# Reading a nanobody interface, step by step

The target is a SnoaL-like domain-containing protein from Lujinxingia.

Target sequence: MSMSAKDFLRAYNDAFIEPDVDFLVSHTSEDIRWEMVGETVIEGRAAFQEALSQMEGSTTLEMNVDTLYVTDGRGTVSGTMRTLSALGEEYHFAFCDLYEFEGDSELRVTKLTAYVITLTET

Starting nanobody binder, numbered sequentially: QVQLQESGGGLEQPGGSLRLSCATSGVNFILNELGWYRQAPGKQRELVATFTEGGKIDYADFVEGRFTISRDNAKNTVYLQMNGLRPEDTAVYYCHAKMSYARVGLTFDYWGQGTQVTVSS

The predicted pose of the binder on its target:
Amino acid sequence: MSMSAKDFLRAYNDAFIEPDVDFLVSHTSEDIRWEMVGETVIEGRAAFQEALSQMEGSTTLEMNVDTLYVTDGRGTVSGTMRTLSALGEEYHFAFCDLYEFEGDSELRVTKLTAYVITLTET
Amino acid sequence: QVQLQESGGGLEQPGGSLRLSCATSGVNFILNELGWYRQAPGKQRELVATFTEGGKIDYADFVEGRFTISRDNAKNTVYLQMNGLRPEDTAVYYCHAKMSYARVGLTFDYWGQGTQVTVSS
Repeated sequence: MSMSAKDFLRAYNDAFIEPDVDFLVSHTSEDIRWEMVGETVIEGRAAFQEALSQMEGSTTLEMNVDTLYVTDGRGTVSGTMRTLSALGEEYHFAFCDLYEFEGDSELRVTKLTAYVITLTET
Repeated sequence: QVQLQESGGGLEQPGGSLRLSCATSGVNFILNELGWYRQAPGKQRELVATFTEGGKIDYADFVEGRFTISRDNAKNTVYLQMNGLRPEDTAVYYCHAKMSYARVGLTFDYWGQGTQVTVSS
């Protein structure tokens, strides 16, 4: 049983919220490349899983997906988020994530390139 | 590209005072913890004082009310006021921040280069 590539990408993006670590890891290739542009690169499923186990301290208050496109094993998700820090401070971001994924009946992300910009109050 | 820059260390006499400062810079991260650690020669790095969940402050027991941590959010700066200095306070003091990458909450620890505090014996 397979979901559409668009439904998959939406589910994968949503899985980062709580996060759903089991879903993320099981749908990620062994050679995943996860780049947080301007900050770090995480390579390999083992490093990916270890990084996700360190996700703590902040809570997603709101996420708006403005763009979600998929074509030929590539995808883009963009939008905005509001997050509450462990210190009780609110943050507002714009994001644009570029995906590559493989498979047919069971999709796996092979590359995730994330761009994030902090938004100031208007 | 979080950067932490300490200042304010130096040489002091027992009973003296120093004020450490740490300027923080960087965008696209969520600040979850911010504070001070120290490392004396031959010892492990240890907590001195930090802001934690809910903005609460944790002090190490050895502080015994002598040090006070504070922040100036407008200047993105955290301070450690050190009073009643003792020779055993001699150490390199490090600014520490725990931050989450904004989009996905991935957490990193960031450390300054350290500032030397020396209390004569």

Every structure and binding outcome here comes from prediction rather than measurement.

## Step 1: F29M/L31Y/Y101S/L106A

How would you rate F29M/L31Y in CDR1 together with Y101S/L106A in CDR3?

Prediction: very harmful, most likely, so the starting design remains the running best. The variant cannot be placed reliably. Originally, binder Tyr101 rests against target Met36 and Val116, and binder Leu106 against target Trp34, Met36, Ala51 and Met55. Shrinking both plausibly sacrifices hydrophobic contact, though the CDR1 replacements may contribute.

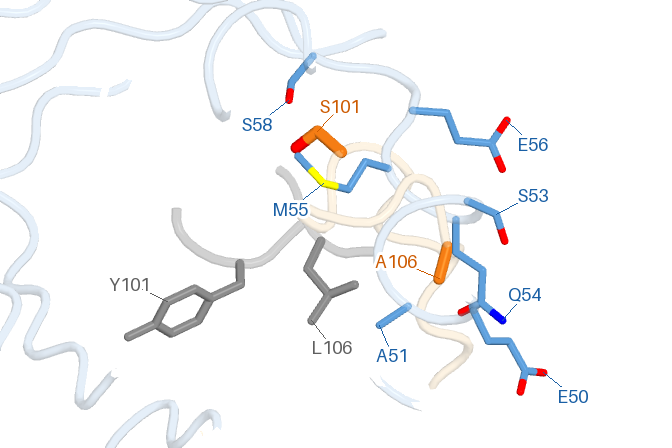
L106A and Y101S, overlaid on the earlier pose near target Ala51, Met55 and Glu56, with old side chains gray, new ones orange and target residues blue. Dashes in these pictures mark polar contacts in a single prediction; the text follows the consensus of the predictions, so the two can differ.

## Step 2: N28Q/F29W/S100G/T107G

What does N28Q/F29W/S100G/T107G, spanning CDR1 and CDR3, do to affinity?

Prediction: it reduces it, and the running best stays. Binder Asn28 hydrogen-bonds to target Val116 and Thr118, whereas the longer glutamine only grazes them. The glycines give up hydrogen bonds to the backbone of target Glu56. Binder Trp29 adds a bond to target Glu39, apparently too little compensation.

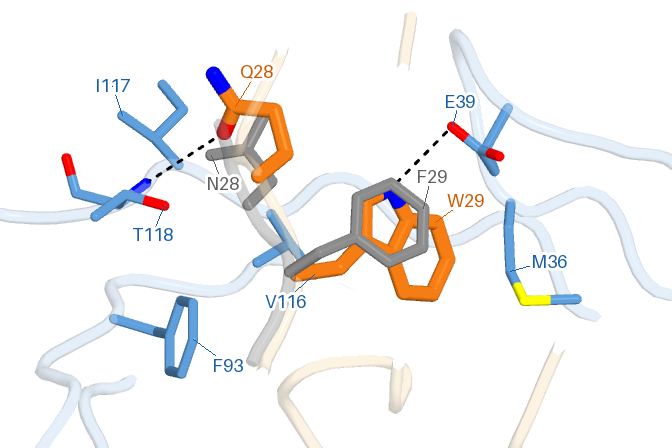
N28Q and F29W beside target Glu39, Val116 and Thr118.

## Step 3: G54F/R103Y

How does G54F/R103Y, in CDR2 and CDR3, affect complex formation?

Prediction: it strongly disfavours it, and both replacements are dropped. No dependable pose emerges. In the running best, binder Arg103 forms a salt bridge with target Asp97 and a hydrogen bond with target Asn13, and tyrosine lacks its charge. Binder Gly54 bonds backbone to backbone with target Ala86, where a ring might not fit. Either replacement could be responsible.

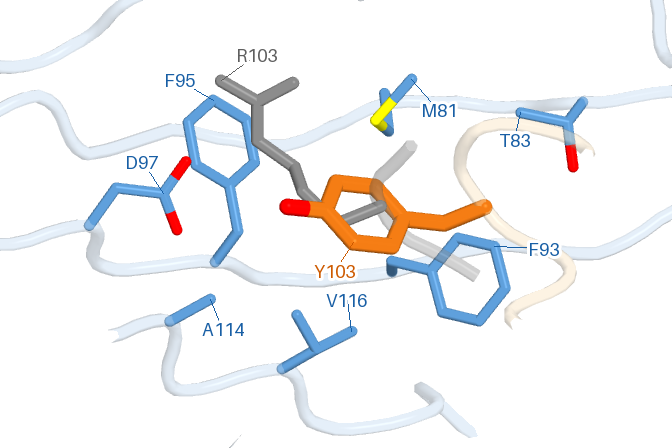
R103Y among target Met81, Phe95, Asp97 and Val116.

## Step 4: L31I/V104T

How does L31I/V104T, in CDR1 and CDR3, compare with the running best?

Prediction: it outperforms it and takes its place. Binder Ile31 keeps a backbone hydrogen bond to target Tyr91 but loses target Ser85 and Leu87. Binder Thr104, a polar counterpart of valine, retains target Trp34 but not Phe16. Binder Asn32 gains a bond to target Ser58, yet the contacts hardly explain the improvement.

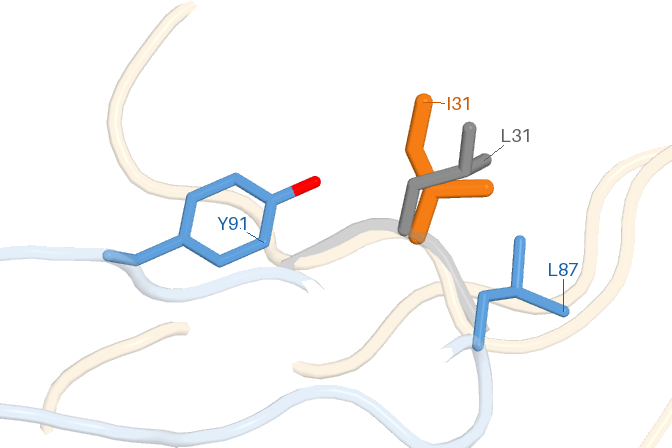
L31I near target Leu87 and Tyr91.

## Step 5: E53T/Y101D

How would you rate E53T in CDR2 combined with Y101D in CDR3?

Prediction: harmful, most likely, so neither is kept. Binder position 53 only brushes target Ala86 either way. Binder Tyr101 lies against target Met36, Glu39 and Val116, while aspartate reaches only Met36. A short, negative side chain probably suits this partly hydrophobic, partly acidic patch poorly.

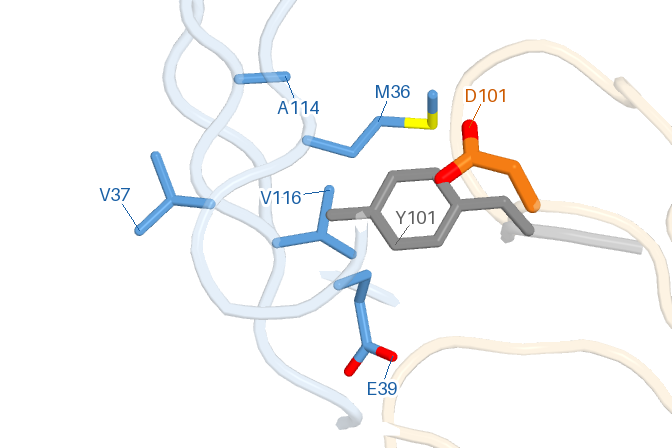
Y101D near target Met36, Glu39 and Val116.

## Step 6: N28L/S100P/G105I/T107S

What do N28L in CDR1 and S100P/G105I/T107S in CDR3 do to affinity?

Prediction: they reduce it sharply, and the running best stands. The variant's position on the target is uncertain. Leucine cannot reproduce the side-chain hydrogen bonds from binder Asn28 to target Val116 and Thr118. Proline removes the binder Ser100 hydroxyl near target Glu56 and, with isoleucine replacing a flexible glycine, may distort CDR3.

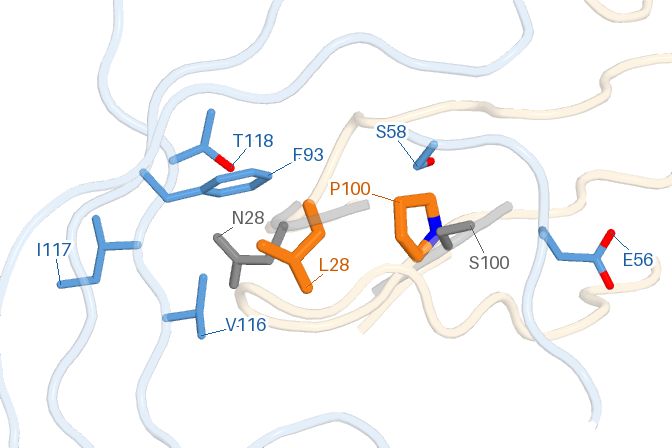
N28L and S100P with target Glu56, Val116 and Thr118.

## Step 7: N28G/Y101H

How does N28G/Y101H, in CDR1 and CDR3, affect complex formation?

Prediction: it favours it, giving a new running best. Binder Gly28 loses asparagine's side-chain bonds but keeps a backbone bond to target Thr118. Binder His101 still presents a ring to target Met36 and Val116, while leaving Glu39. Binder Val27 now meets target Ile117, and binder Tyr110 settles against target Glu39. The smaller residues may let their neighbours fit better.

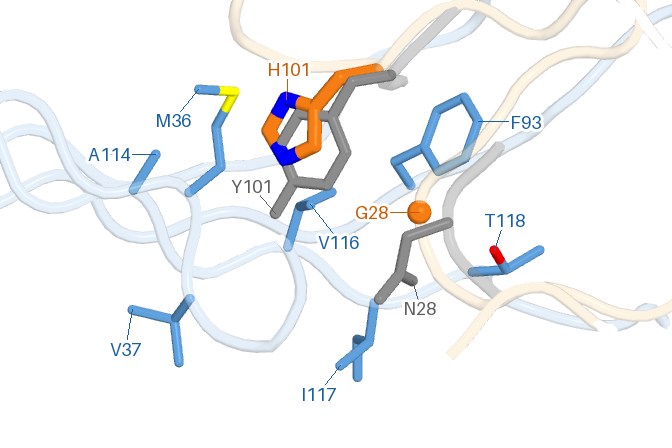
N28G and Y101H with target Met36, Val116, Ile117 and Thr118.

## Step 8: G28S/F108L

How does G28S/F108L, in CDR1 and CDR3, compare with the running best in affinity?

Prediction: it falls short and is set aside. Binder Ser28 touches target Val116, but the backbone bond to target Thr118 shifts to binder Val27, which leaves target Ile117. Binder Phe108 contacts target Met36, whereas leucine finds no lasting partner. A salt bridge from binder Lys98 to target Glu56 also disappears. These losses plausibly outweigh the gains.

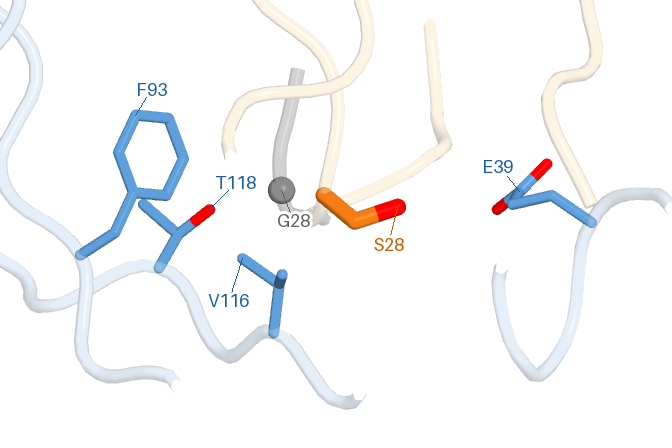
G28S near target Val116 and Thr118.

## Step 9: I31L/G105S/L106F/Y110V

How would you rate I31L in CDR1 alongside G105S/L106F/Y110V in CDR3?

Prediction: very harmful, most likely, and none is retained. Binder Leu31 regains target Ser85 and Leu87, and binder Ser105 meets target Met55. However, binder Phe106 trades target Trp34 and Leu52 for Thr40 and Ile42, suggesting that the ring fits poorly where leucine sat. Binder Val110 loses tyrosine's hydrogen bond and packing with target Glu39.

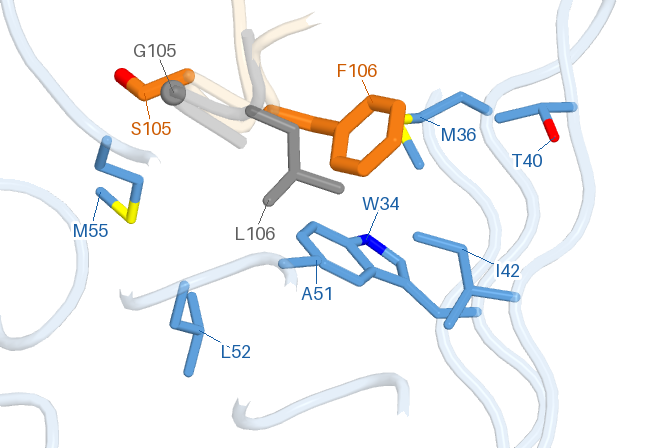
L106F and G105S among target Trp34, Ile42, Leu52 and Met55.

## Step 10: T104V/G105N

What does T104V/G105N, in CDR3, do to affinity?

Prediction: it lowers it, so the running best holds. Binder Val104 keeps target Trp34 and exchanges Met36 for Phe16. Binder Asn105 hydrogen-bonds to target Ser58, where glycine only skimmed Met55 and Glu56. These contacts do not explain the decline, although valine at 104 is also on the losing side in step 4.

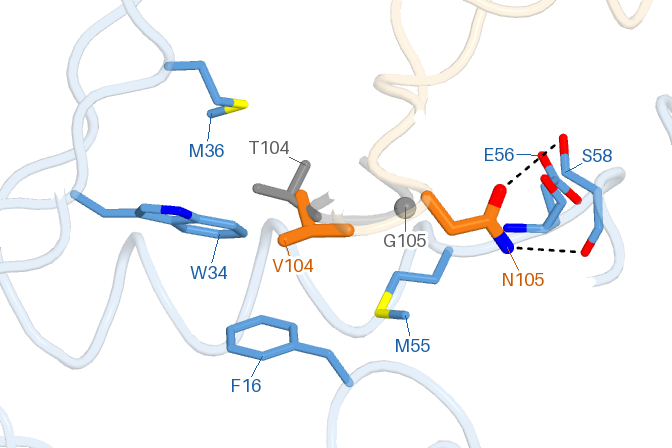
T104V and G105N near target Phe16, Trp34, Met36 and Ser58.

## Step 11: S100A/T107N

How does S100A/T107N, in CDR3, affect complex formation?

Prediction: it leaves it essentially unaffected, and the running best is retained. Binder Ser100 now makes only glancing contact with the target, as does alanine. Binder Asn107 preserves threonine's hydrogen bond to the backbone of target Glu56, so one neutral polar side chain appears to stand in for another.

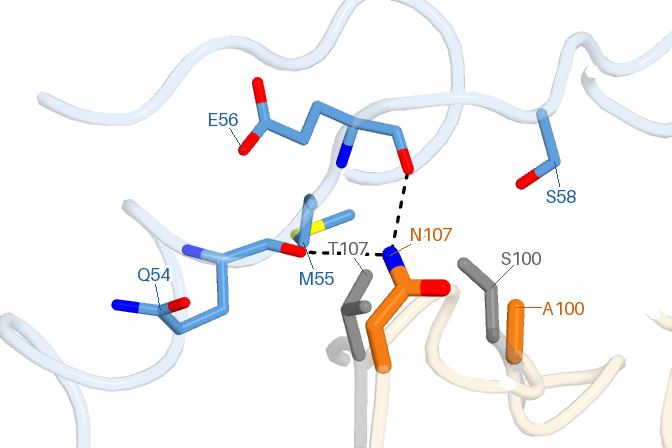
T107N and S100A near target Gln54, Glu56 and Ser58.

## Step 12: I31V/F51M

How does I31V/F51M, in CDR1 and CDR2, compare with the running best?

Prediction: it matches it closely and does not displace it. Binder Val31 keeps the bond to target Tyr91 and adds one to Ser85. Both use the binder's backbone, which may explain why a shorter side chain is tolerated. Binder position 51 only brushes target Leu87 with either residue.

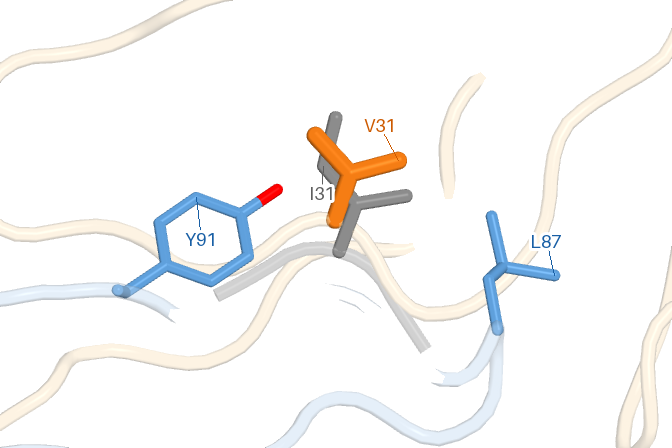
I31V near target Leu87 and Tyr91.

## Step 13: N32K/T107D

How would you rate N32K in CDR1 paired with T107D in CDR3?

Prediction: harmful, most likely, so both are discarded. Binder Asn32 hydrogen-bonds to the backbone of target Ala86, but the longer lysine reaches that of Glu56 instead. Binder Asp107 loses threonine's bond to target Glu56, and the salt bridge from binder Lys98 to that residue breaks. Repulsion between neighbouring acids is a plausible contributor.

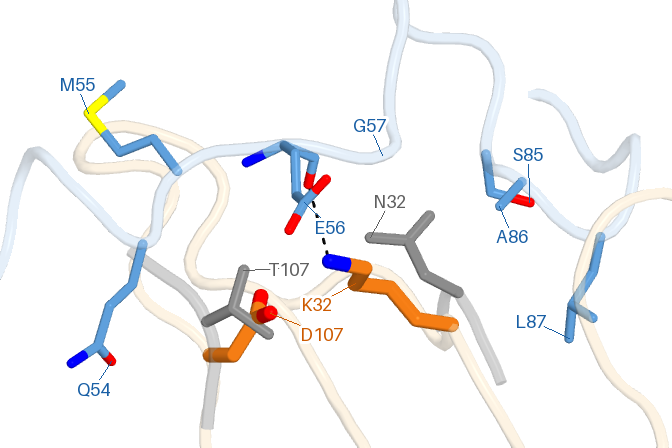
N32K and T107D near target Gln54, Glu56 and Ala86.

## Step 14: S100A/G105Y/L106I/T107N

What does S100A/G105Y/L106I/T107N, all in CDR3, do to affinity?

Prediction: it raises it, and this variant becomes the running best. Where glycine offered almost nothing, binder Tyr105 nestles against target Ile17, Ser58, Met81 and Thr83 and hydrogen-bonds to Thr60 and Thr83. Binder Ile106 keeps target Trp34, Ala51 and Leu52 but loses Met36, while binder Asn107 bonds to the backbones of target Gln54 and Glu56. Because S100A/T107N is neutral in step 11, the gain probably involves positions 105 and 106, with tyrosine the likelier source.

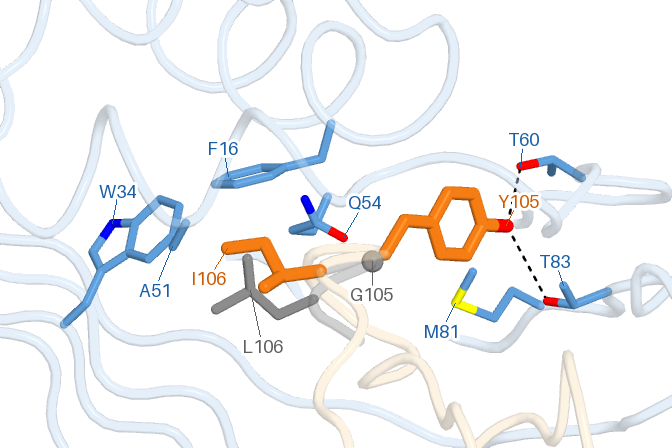
L106I and G105Y among target Trp34, Ala51, Thr60, Met81 and Thr83.

## Step 15: T104W/N107Y

How does T104W/N107Y, in CDR3, affect complex formation?

Prediction: it strongly disfavours it, leaving the running best unchanged. Binder Trp104 extends beyond target Phe16 and Trp34 to Met36, Leu112 and Ala114, while binder Arg103 loses contact with Ala114, perhaps through crowding. Binder Tyr107 lies against target Gln54 and Glu56 without asparagine's hydrogen bonds. Extra bulk seems a poor exchange for those bonds.

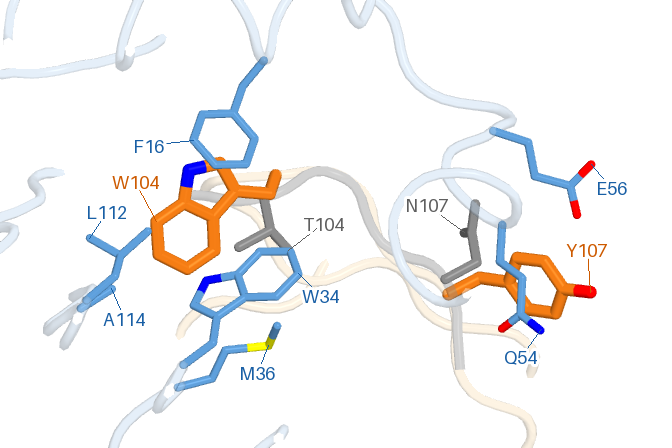
T104W and N107Y with target Phe16, Trp34, Gln54, Glu56 and Ala114.

## What this target wants from a binder

The best design overall comes from step 14 and carries N28G/L31I/S100A/Y101H/V104T/G105Y/L106I/T107N. It is predicted to bind far better than the start, with a confidently modelled interface.

Final sequence: QVQLQESGGGLEQPGGSLRLSCATSGVGFIINELGWYRQAPGKQRELVATFTEGGKIDYADFVEGRFTISRDNAKNTVYLQMNGLRPEDTAVYYCHAKMAHARTYINFDYWGQGTQVTVSS

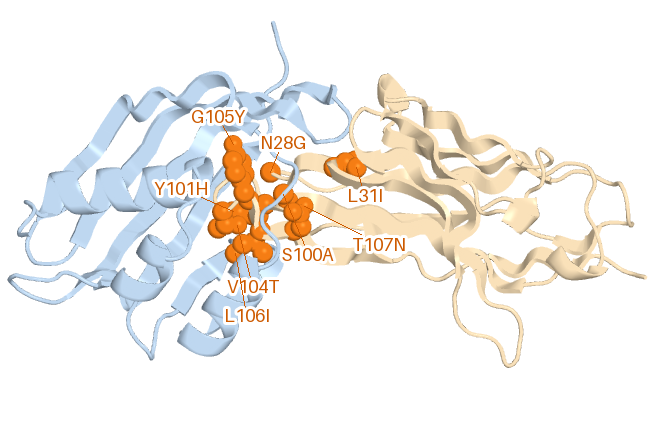
The final complex, with the target pale blue, the binder pale orange and side chains that differ from the start as orange spheres.

The predictions favour a binder anchored by CDR3. They support a ring at 101 against target Met36 and Val116, arginine at 103 for target Asp97, and a compact threonine at 104 beside target Trp34. Tyrosine at 105 supplies both packing and hydrogen bonds, and a branched aliphatic residue at 106 suits target Trp34, Ala51 and Leu52. Position 107 favours a neutral hydrogen-bond donor for the backbone of target Glu56, while binder Phe108 and Tyr110 cover target Met36 and Glu39, respectively.

Outside CDR3, the favoured binder has glycine at 28 beside target Thr118, Ile30 against target Tyr91 and Phe93, isoleucine or valine at 31, and Asn32 and Gly54 bonding to target Ala86.

The predictions argue against acids at binder positions 101 and 107, large rings at 104, 106 and 107, and removing Arg103. Since every replacement is tested alongside others, these individual preferences remain inferences.